# Reshaping a helical minibinder against a DUF5666 protein

Our target was a bacterial DUF5666 domain-containing protein, or possibly one domain of it: MHCRSLQFVCFVVFSLLTSMAQESKAPAVLQPGAEYSGMYNFLRDGEFVQVTVEDHGNVTGFISRFGDSESDRGAFLDHFFKQGKLDGNKLSFTTQVVHGVSFEFRGTVDRGDGKKTGDEAYYVLKGTLTETATDEAKKTSSRTREVALKSFPQDMSPPRP

We began with this 63-residue minibinder: MKSEEEIEKLFELFPSYLKRLEKYAERLIKEAKGDPEKLAKAISQIAGFLKQIVVYFLYKLRQ

The predicted pose of the binder on its target:
């Protein structure tokens, strides 16, 4: 069976058209911390965190990671934020449980190695990431690690001499 | 010049990101529940995400 996801194709085309229109009519409305919005690398190559800073310090987004089990090989798991908050440069979020796993990040948005706004790693999410797993026996286990999640590039400008 | 291995990884990763965008879009539109204001916001977020995916891959290809 061939894919007949006309709705998906329409959404992708509409998204592209909207992006082009926004560039020609870009609004000047900015929220505090809006510059932190974007994609950040997660733990493994190909994984990411999408962060969107909204009104009143609310933060939405999701973690997209690969599964760990043999049966999940080649699949990805999306953990949408359950709660997210930005206060100054202090960022925290928790995710929904997907396949028994959830995450909590607590830390700050720091400047990274990028030299110009829009460069790769201009921002870094630095702090602690707690992974919580809950099995059917209601046993909760947690693992906390220090992380520094680098921002994706956002600028297509040509290189300058 | 980029190695053949690096280019092959980018070709494999790009479709994966597009599939994640598709799932993200479905989630946002479903959560909008037909509210025109929420739907407009969802479309804008989807467009921004697509733009960042494209920028990322063009950036990687130019390194």
């Amino acid at each position: 069976m061939h894919c007949r996801s006309l709705q998906f194709v329409c959404f992708v085309v509409f998204s592209l058209l909207t992006s082009m229109a926004q560039e020609s009519k870009a609004p000047a409305v900015l929220q505090p911390g809006a510059e932190y919005s974007g994609m950040y690398n997660f733990l493994r190559d190909g994984e990411f965190v999408q962060v969107t800073v909204e009104d009143h310090g609310n933060v939405t987004g999701f973690i997209s990671r690969f599964g760990d089990s043999e049966s999940d090989r080649g699949a990805f798991l999306d953990h949408f934020f359950k709660q997210g908050k930005l206060d100054g440069n202090k960022l925290s979020f928790t995710t929904q449980v997907v396949h028994g796993v959830s995450f909590e990040f607590r830390g700050t948005v720091d400047r990274g190695d990028g030299k110009k706004t829009g460069d790769e790693a201009y921002y870094v999410l630095k702090g602690t990431l707690t992974e919580t797993a809950t099995d059917e026996a209601k046993k909760t286990s947690s693992r906390t690690r220090e992380v520094a999640l680098k921002s994706f590039p956002q600028d297509m400008s040509p290189p300058r001499p | 010049m980029k190695s053949e291995e690096e280019i092959e990884k980018l070709f494999e990763l790009f479709p994966s990101y597009l599939k994640r965008l598709e799932k993200y879009a479905e989630r946002l539109i479903k959560e909008a529940k037909g509210d025109p204001e929420k739907l407009a916001k969802a479309i804008s977020q989807i467009a921004g995400f697509l733009k960042q995916i494209v920028v990322y891959f063009l950036y990687k290809l130019r390194q």

The site lay across the target's strands, where Met39, Phe48, Phe62, Phe76 and Phe80 offered a greasy surface, with acidic Glu54 and Asp78 nearby. Target loops contributed Gly46 and the stretch from Phe152 to Ser157. The binder's first helix met Phe76 and Phe80, its second ran along that stretch of loop, and both reached Met39 and Phe48.

Nothing here was measured: every structure and every effect on binding was computed. A script chose the replacements, always applying them to the best design so far, which I'll call the current lead.

## 1. Ala47 to Val, Phe49 to Lys, Leu50 to Tyr

Let's begin on the binder's second helix. Ala47 grazed target Ser19, Leu50 rested on target Leu16, and Phe49 sat among the target's Met39, Phe48, Gln50 and Phe62.

For this variant, the predicted strength of binding shrank sharply, and we kept the starting design. No reliable bound structure emerged. Burying a charged lysine in a greasy patch was a plausible cause, although the other replacements may have contributed.

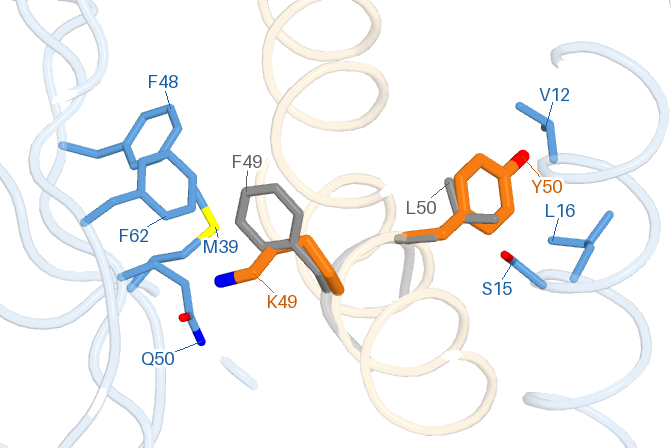
Phe49 to Lys and Leu50 to Tyr, laid onto the earlier pose near target Leu16, Met39, Phe48 and Phe62, with old side chains gray, new ones orange and target residues blue. Throughout, dashed lines are the polar contacts of just the one model drawn; the description keeps to bonds found in a majority of the models.

## 2. Val55 to Ile, Arg62 to Lys, Gln63 to Ala

Binder Val55 lay against target Gln154, Asp155 and Met156. Binder Arg62 hydrogen-bonded to that methionine's backbone, and Gln63 just reached target Glu120.

Carrying these replacements, the binder was predicted to be weaker than the current lead, so they were dropped. Isoleucine kept valine's partners, but lysine lost the hydrogen bond and alanine made no lasting contact. The missing bond may have been the cost.

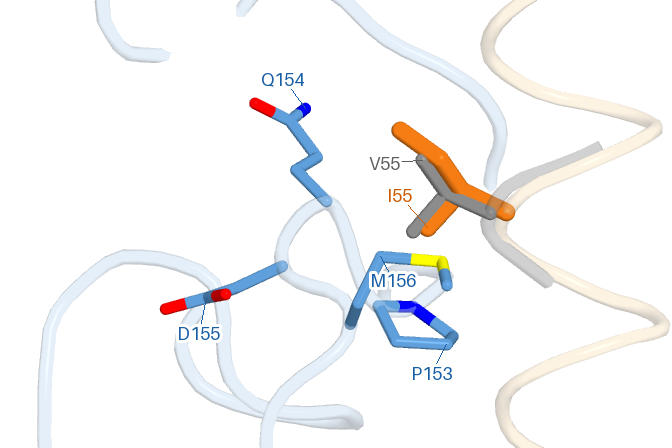
Val55 to Ile, beside target Pro153, Gln154, Asp155 and Met156.

## 3. Gly48 to Asp

Gly48, in the binder's second helix, had no stable contact with the target.

This variant brought a gain in predicted affinity and became the current lead. Aspartate found no steady partner either, though binder Tyr59 picked up target Pro159. The contacts explained little; perhaps replacing a flexible glycine steadied the helix.

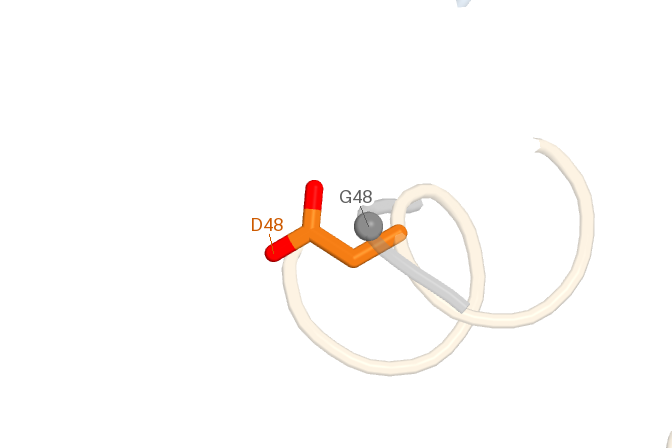
Gly48 to Asp, with no target residue near enough to draw.

## 4. Arg20 to Phe, Phe49 to Ser, Tyr59 to Met

On the first helix, Arg20 bonded to the backbone of target Gly46 and lay across target Phe48, Phe66 and Phe76. On the second, Phe49 filled the central greasy patch, while Tyr59 touched target Glu120, Pro153 and Pro159.

For this variant, computed binding strength fell steeply, and the lead stood. The binder could not be placed with confidence. It had probably surrendered too much packing on both helices at once.

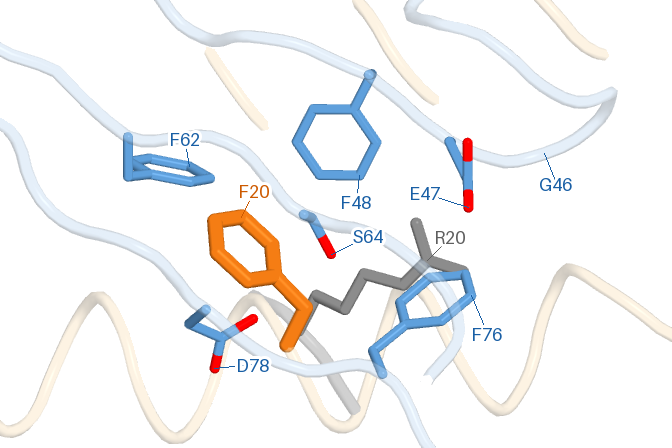
Arg20 to Phe, near target Gly46, Phe48, Phe76 and Asp78.

## 5. Ser16 to Phe, Leu58 to Trp

Ser16, on the first helix, skimmed target Phe66 and Phe76. Leu58, on the second, leaned on target Met156.

Carrying both aromatics, the binder was expected to be far weaker than the current lead, and neither was kept. There was no convincing bound arrangement to inspect. One or both rings may have been too bulky for the space.

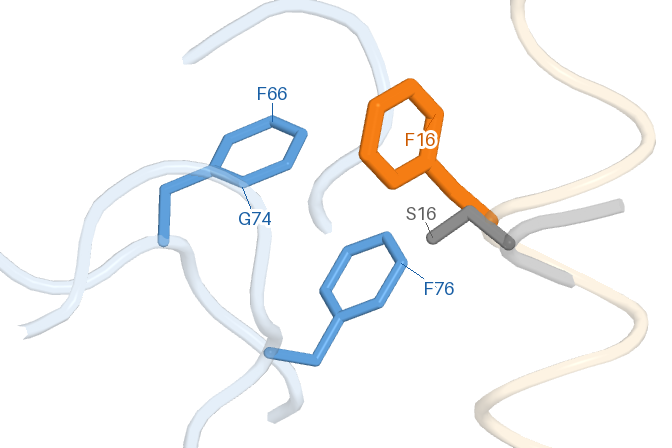
Ser16 to Phe, beside target Phe66, Gly74 and Phe76.

## 6. Tyr59 to Lys

Near the binder's end, Tyr59 rested against target Glu120, Pro153 and Pro159.

This variant came out roughly level in predicted affinity and was not adopted. Lysine touched target Pro153 and Met156 and hydrogen-bonded to the backbone of target Asp155. Its long carbon chain and polar tip apparently made up for the ring.

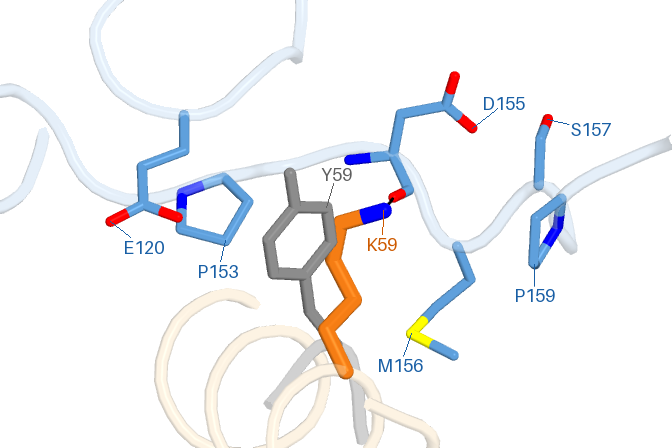
Tyr59 to Lys, among target Glu120, Pro153, Asp155, Met156 and Pro159.

## 7. Leu21 to Ile, Glu26 to Asp, Lys60 to Arg

Neither Leu21 nor Glu26, on the first helix, consistently met the target. Binder Lys60 formed a salt bridge with target Glu120.

For this variant, modelled binding strength declined, leaving the lead unchanged. Arginine paired with target Asp45 instead, as did binder Lys9, while binder Tyr59 let go of target Pro159. These shifts gave no clear explanation. Isoleucine and aspartate suit helices less well than leucine and glutamate, which may have mattered.

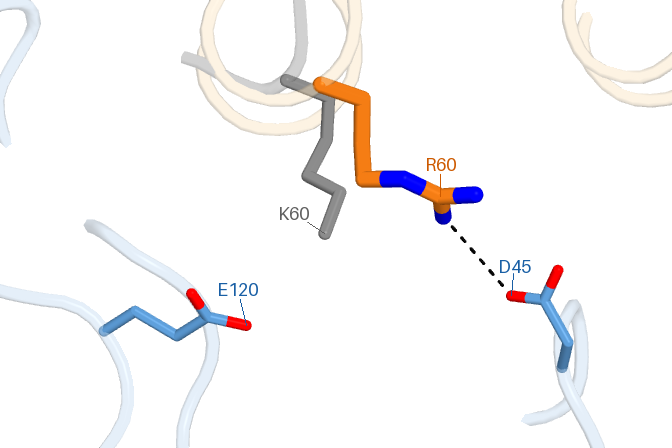
Lys60 to Arg, with target Asp45 and Glu120.

## 8. Leu28 to Lys

Leu28 sat on the binder's first helix without a regular partner on the target.

Carrying lysine there, the binder was predicted to be stronger than the current lead, and took its place. Lysine made no persistent contact either. Elsewhere, binder Gln45 gained a hydrogen bond to target Glu54, and binder Arg20 left target Phe66. A positive charge near acidic Glu54 might have helped even at a distance.

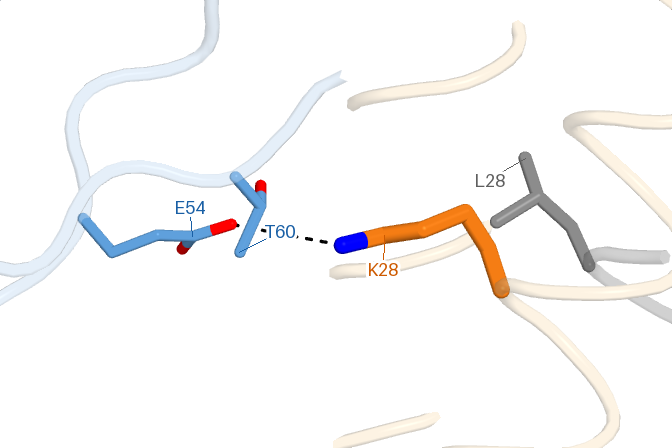
Leu28 to Lys, near target Glu54 and Thr60.

## 9. Tyr17 to Trp

From the first helix, Tyr17 nestled against target Met39, Phe48 and Phe152.

This variant produced a large loss of predicted affinity and was set aside. Tryptophan kept those partners, but binder Leu13, Val55 and Tyr56 lost touch with target Gly46, Asp155 and Pro153, respectively. In this particular lead, the larger ring may have nudged both helices away from the loops.

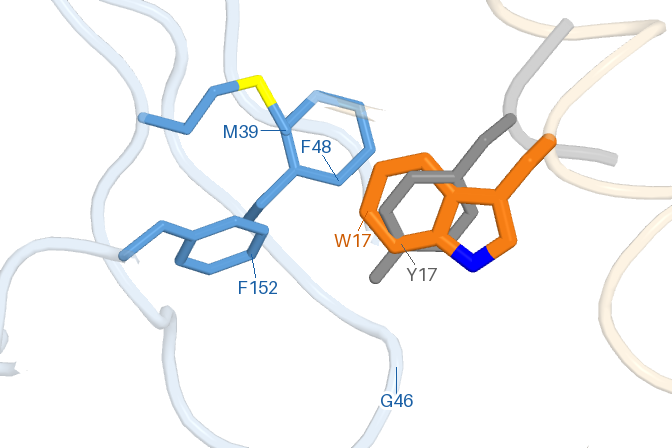
Tyr17 to Trp, against target Met39, Gly46, Phe48 and Phe152.

## 10. Tyr24 to Thr, Gln52 to Thr, Val55 to Ile

Binder Tyr24 lay on target Phe62 and Phe80. Binder Gln52 touched target Gly38 and Met39, hydrogen-bonding to the latter's backbone, and binder Val55 met the target loop from Gln154 to Met156.

For this variant, predicted binding strength dropped heavily, so we kept the lead. No trustworthy complex emerged. The short threonines probably could not reach as far as tyrosine and glutamine, though no replacement could be blamed alone.

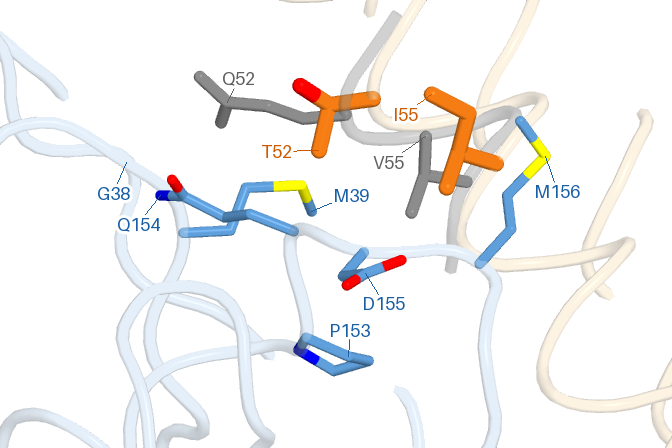
Gln52 to Thr and Val55 to Ile, laid onto the earlier pose beside target Gly38, Met39 and Pro153 through Met156.

## 11. Ser16 to Leu, Gln52 to Thr

Binder Ser16 only brushed target Phe76, while binder Gln52 lay on target Gly38 and Met39, holding its backbone hydrogen bond.

Carrying this pair, the binder was modelled as much weaker than the current lead, and the pair was discarded. Leucine settled on target Phe76. Threonine touched target Met39 and Phe152 but lacked the hydrogen bond, and binder Arg20 lost its bond to target Gly46. I suspect the loss of glutamine's reach, although this variant did not isolate it.

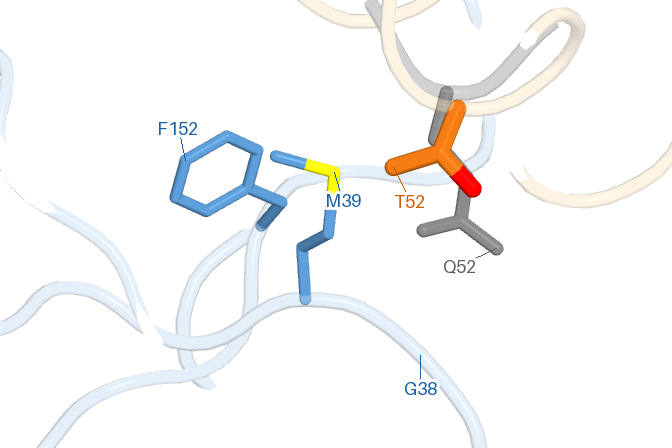
Gln52 to Thr, with target Gly38, Met39 and Phe152.

## 12. Leu13 to Tyr, Asp48 to Phe, Tyr56 to Glu

Binder Leu13 touched target Gly46, binder Asp48 by now had a salt bridge to target Lys25, and binder Tyr56 covered target Phe152 and Pro153.

This variant gave a severe loss in computed affinity and went no further. Its placement on the target was uncertain. Removing the salt bridge, adding bulk and setting a charge against a nonpolar surface were all possible causes.

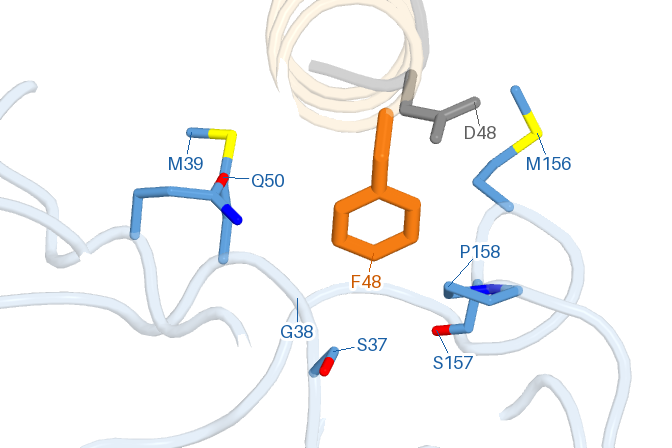
Asp48 to Phe, near target Gly38, Met39, Gln50 and Met156.

## 13. Gln45 to Asp, Phe49 to Met, Tyr59 to Lys

All three sat on the binder's second helix. Gln45 hydrogen-bonded to target Glu54, Phe49 occupied the central patch, and Tyr59 met target Pro153 and bonded to target Glu120.

For this variant, the predicted strength of binding grew, and all three replacements entered the lead. Methionine kept phenylalanine's partners, and lysine lay along target Pro153 and Met156. The new aspartate touched target Thr52, though close to the like charge of Glu54.

Binder Tyr24 also gained a hydrogen bond to target Thr52, and binder Gln52 one to the backbone of target Phe152, while some loop packing was lost. Flexible methionine may have let the helices resettle, but the credit belonged to the set.

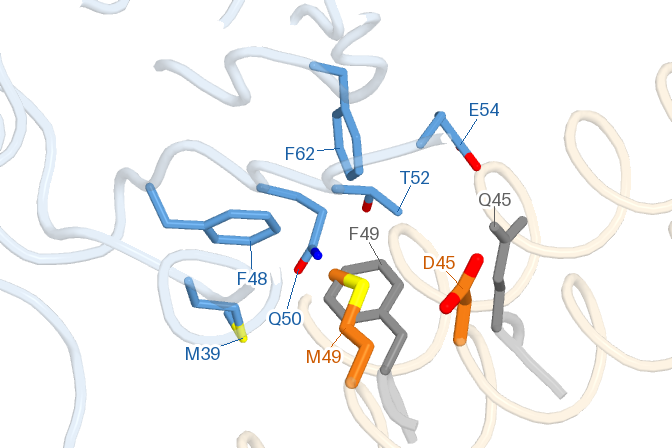
Phe49 to Met and Gln45 to Asp, with target Met39, Phe48, Gln50, Thr52, Glu54 and Phe62.

## 14. Tyr17 to Trp

In the new lead, binder Tyr17 still rested on target Met39, Phe48 and Phe152.

Carrying tryptophan this time, the binder was predicted to be little different from the current lead, so tyrosine stayed. Tryptophan kept those contacts and bonded to the backbone of target Gly46, while binder Arg20 exchanged its bonds to target Gly46 and Ser64 for a salt bridge with Asp78. Notice how much the background mattered: the altered second helix may have made room for the ring.

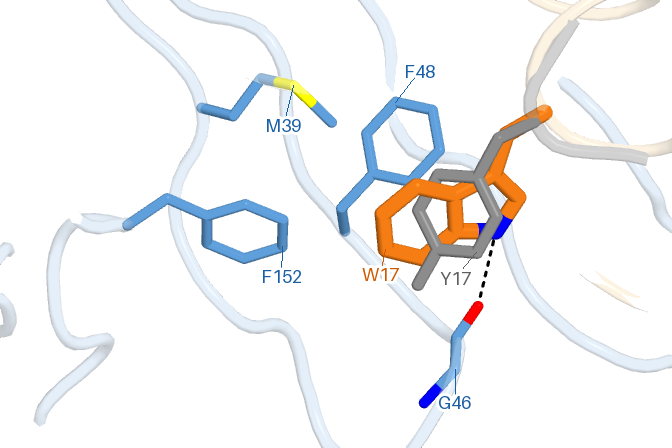
Tyr17 to Trp, beside target Met39, Gly46, Phe48 and Phe152.

## 15. Val55 to Thr

Binder Val55 now lay along the target loop from Pro153 to Met156.

This variant left predicted affinity about even, and valine remained. Threonine kept most of that loop but lost target Asp155, and binder Arg62 slipped off target Met156. Its valine-like shape probably sufficed on this partly polar surface.

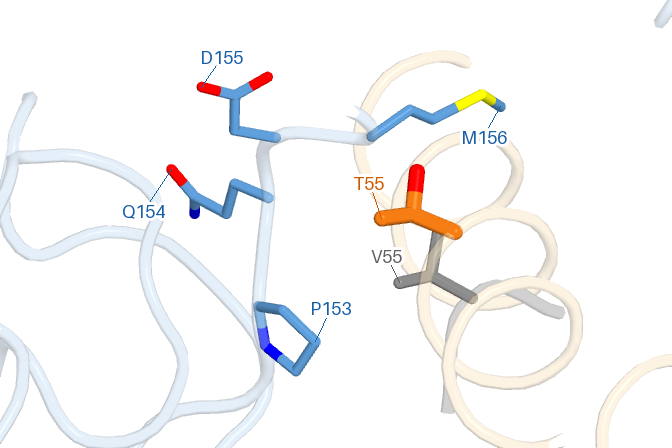
Val55 to Thr, against target Pro153, Gln154, Asp155 and Met156.

## 16. Ser16 to Leu

In this lead, binder Ser16 pressed against target Phe76.

For the leucine variant, computed binding strength held about steady, and the lead was retained. Leucine only grazed target Gly74 and Phe76. Binder Tyr17 took over the bond to target Gly46 as binder Arg20 turned toward target Asp78, seemingly an even trade. This pointed toward Gln52 to Thr as the trouble in variant 11, although the backgrounds differed.

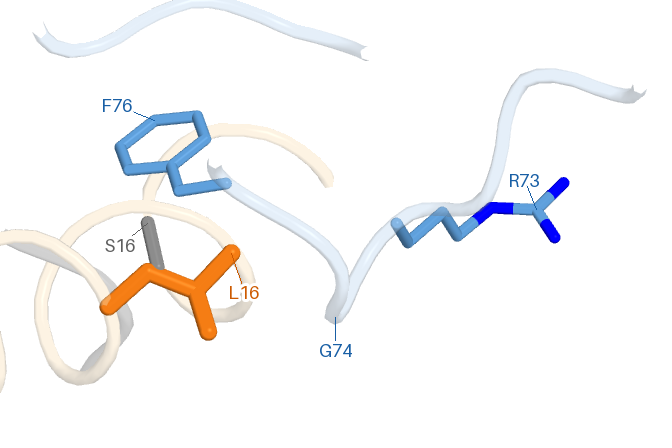
Ser16 to Leu, near target Arg73, Gly74 and Phe76.

## 17. Ser16 to Leu, Tyr24 to Phe

Binder Ser16 touched target Phe76. Binder Tyr24 lay on target Gln50 and Phe62 and hydrogen-bonded to target Thr52.

This variant yielded a gain in predicted affinity, and both replacements were kept. Phenylalanine preserved the packing without the hydrogen bond, and leucine rested on target Phe76. Binder Tyr17 also reached Phe76 and bonded to target Gly46, while binder Arg20 traded its bonds to target Gly46 and Ser64 for one to the Phe76 backbone.

Since leucine alone had changed little, the gain appeared to need Phe24, by itself or together with Leu16. Perhaps removing the hydroxyl spared the cost of burying a polar group.

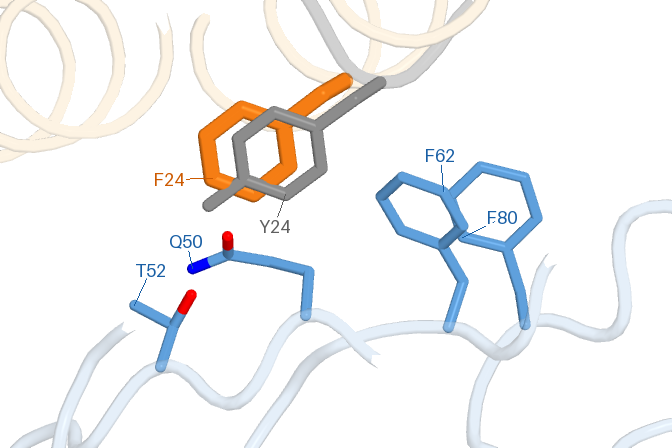
Tyr24 to Phe, with target Gln50, Thr52, Phe62 and Phe80.

## The best design and its lessons

That last variant was the best overall, predicted to bind far better than the start: MKSEEEIEKLFELFPLYLKRLEKFAERKIKEAKGDPEKLAKAISDIADMLKQIVVYFLKKLRQ

It carried Ser16 to Leu, Tyr24 to Phe, Leu28 to Lys, Gln45 to Asp, Gly48 to Asp, Phe49 to Met and Tyr59 to Lys, and its interface was modelled with confidence.

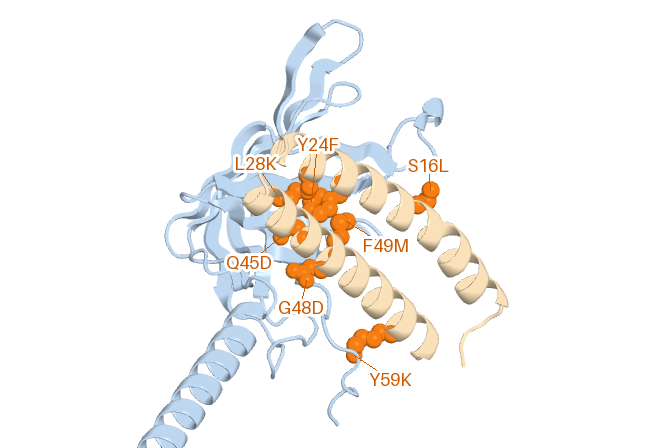
The final complex, with the target pale blue, the binder pale orange and side chains that differ from the start as orange spheres.

So what did this target want? At the centre, the predictions favored substantial, largely nonpolar side chains: binder Tyr17, Phe24 and Met49 over the target's Met39, Phe48 and Phe62 patch. Binder Leu13, Leu16 and Arg20 gathered around target Phe76.

Along the target's Phe152 loop, they favored a long hydrogen-bonding glutamine at binder position 52, a small branched residue at 55, an aromatic at 56, and lysine or tyrosine at 59. At the rim, the preferred design offered positive charge, with binder Arg20 and Lys23 meeting target Asp78, and binder Lys28 and Lys41 meeting target Glu54. Aspartate was favored over glycine at binder position 48.

The predictions argued against lysine or serine at binder position 49, a shortened side chain at 52, an acid at 56, and bulky aromatics at 16, 48 or 58, though all those warnings came from combined replacements. Tryptophan at 17 offered no predicted gain, and whether it was tolerated depended on the rest of the binder.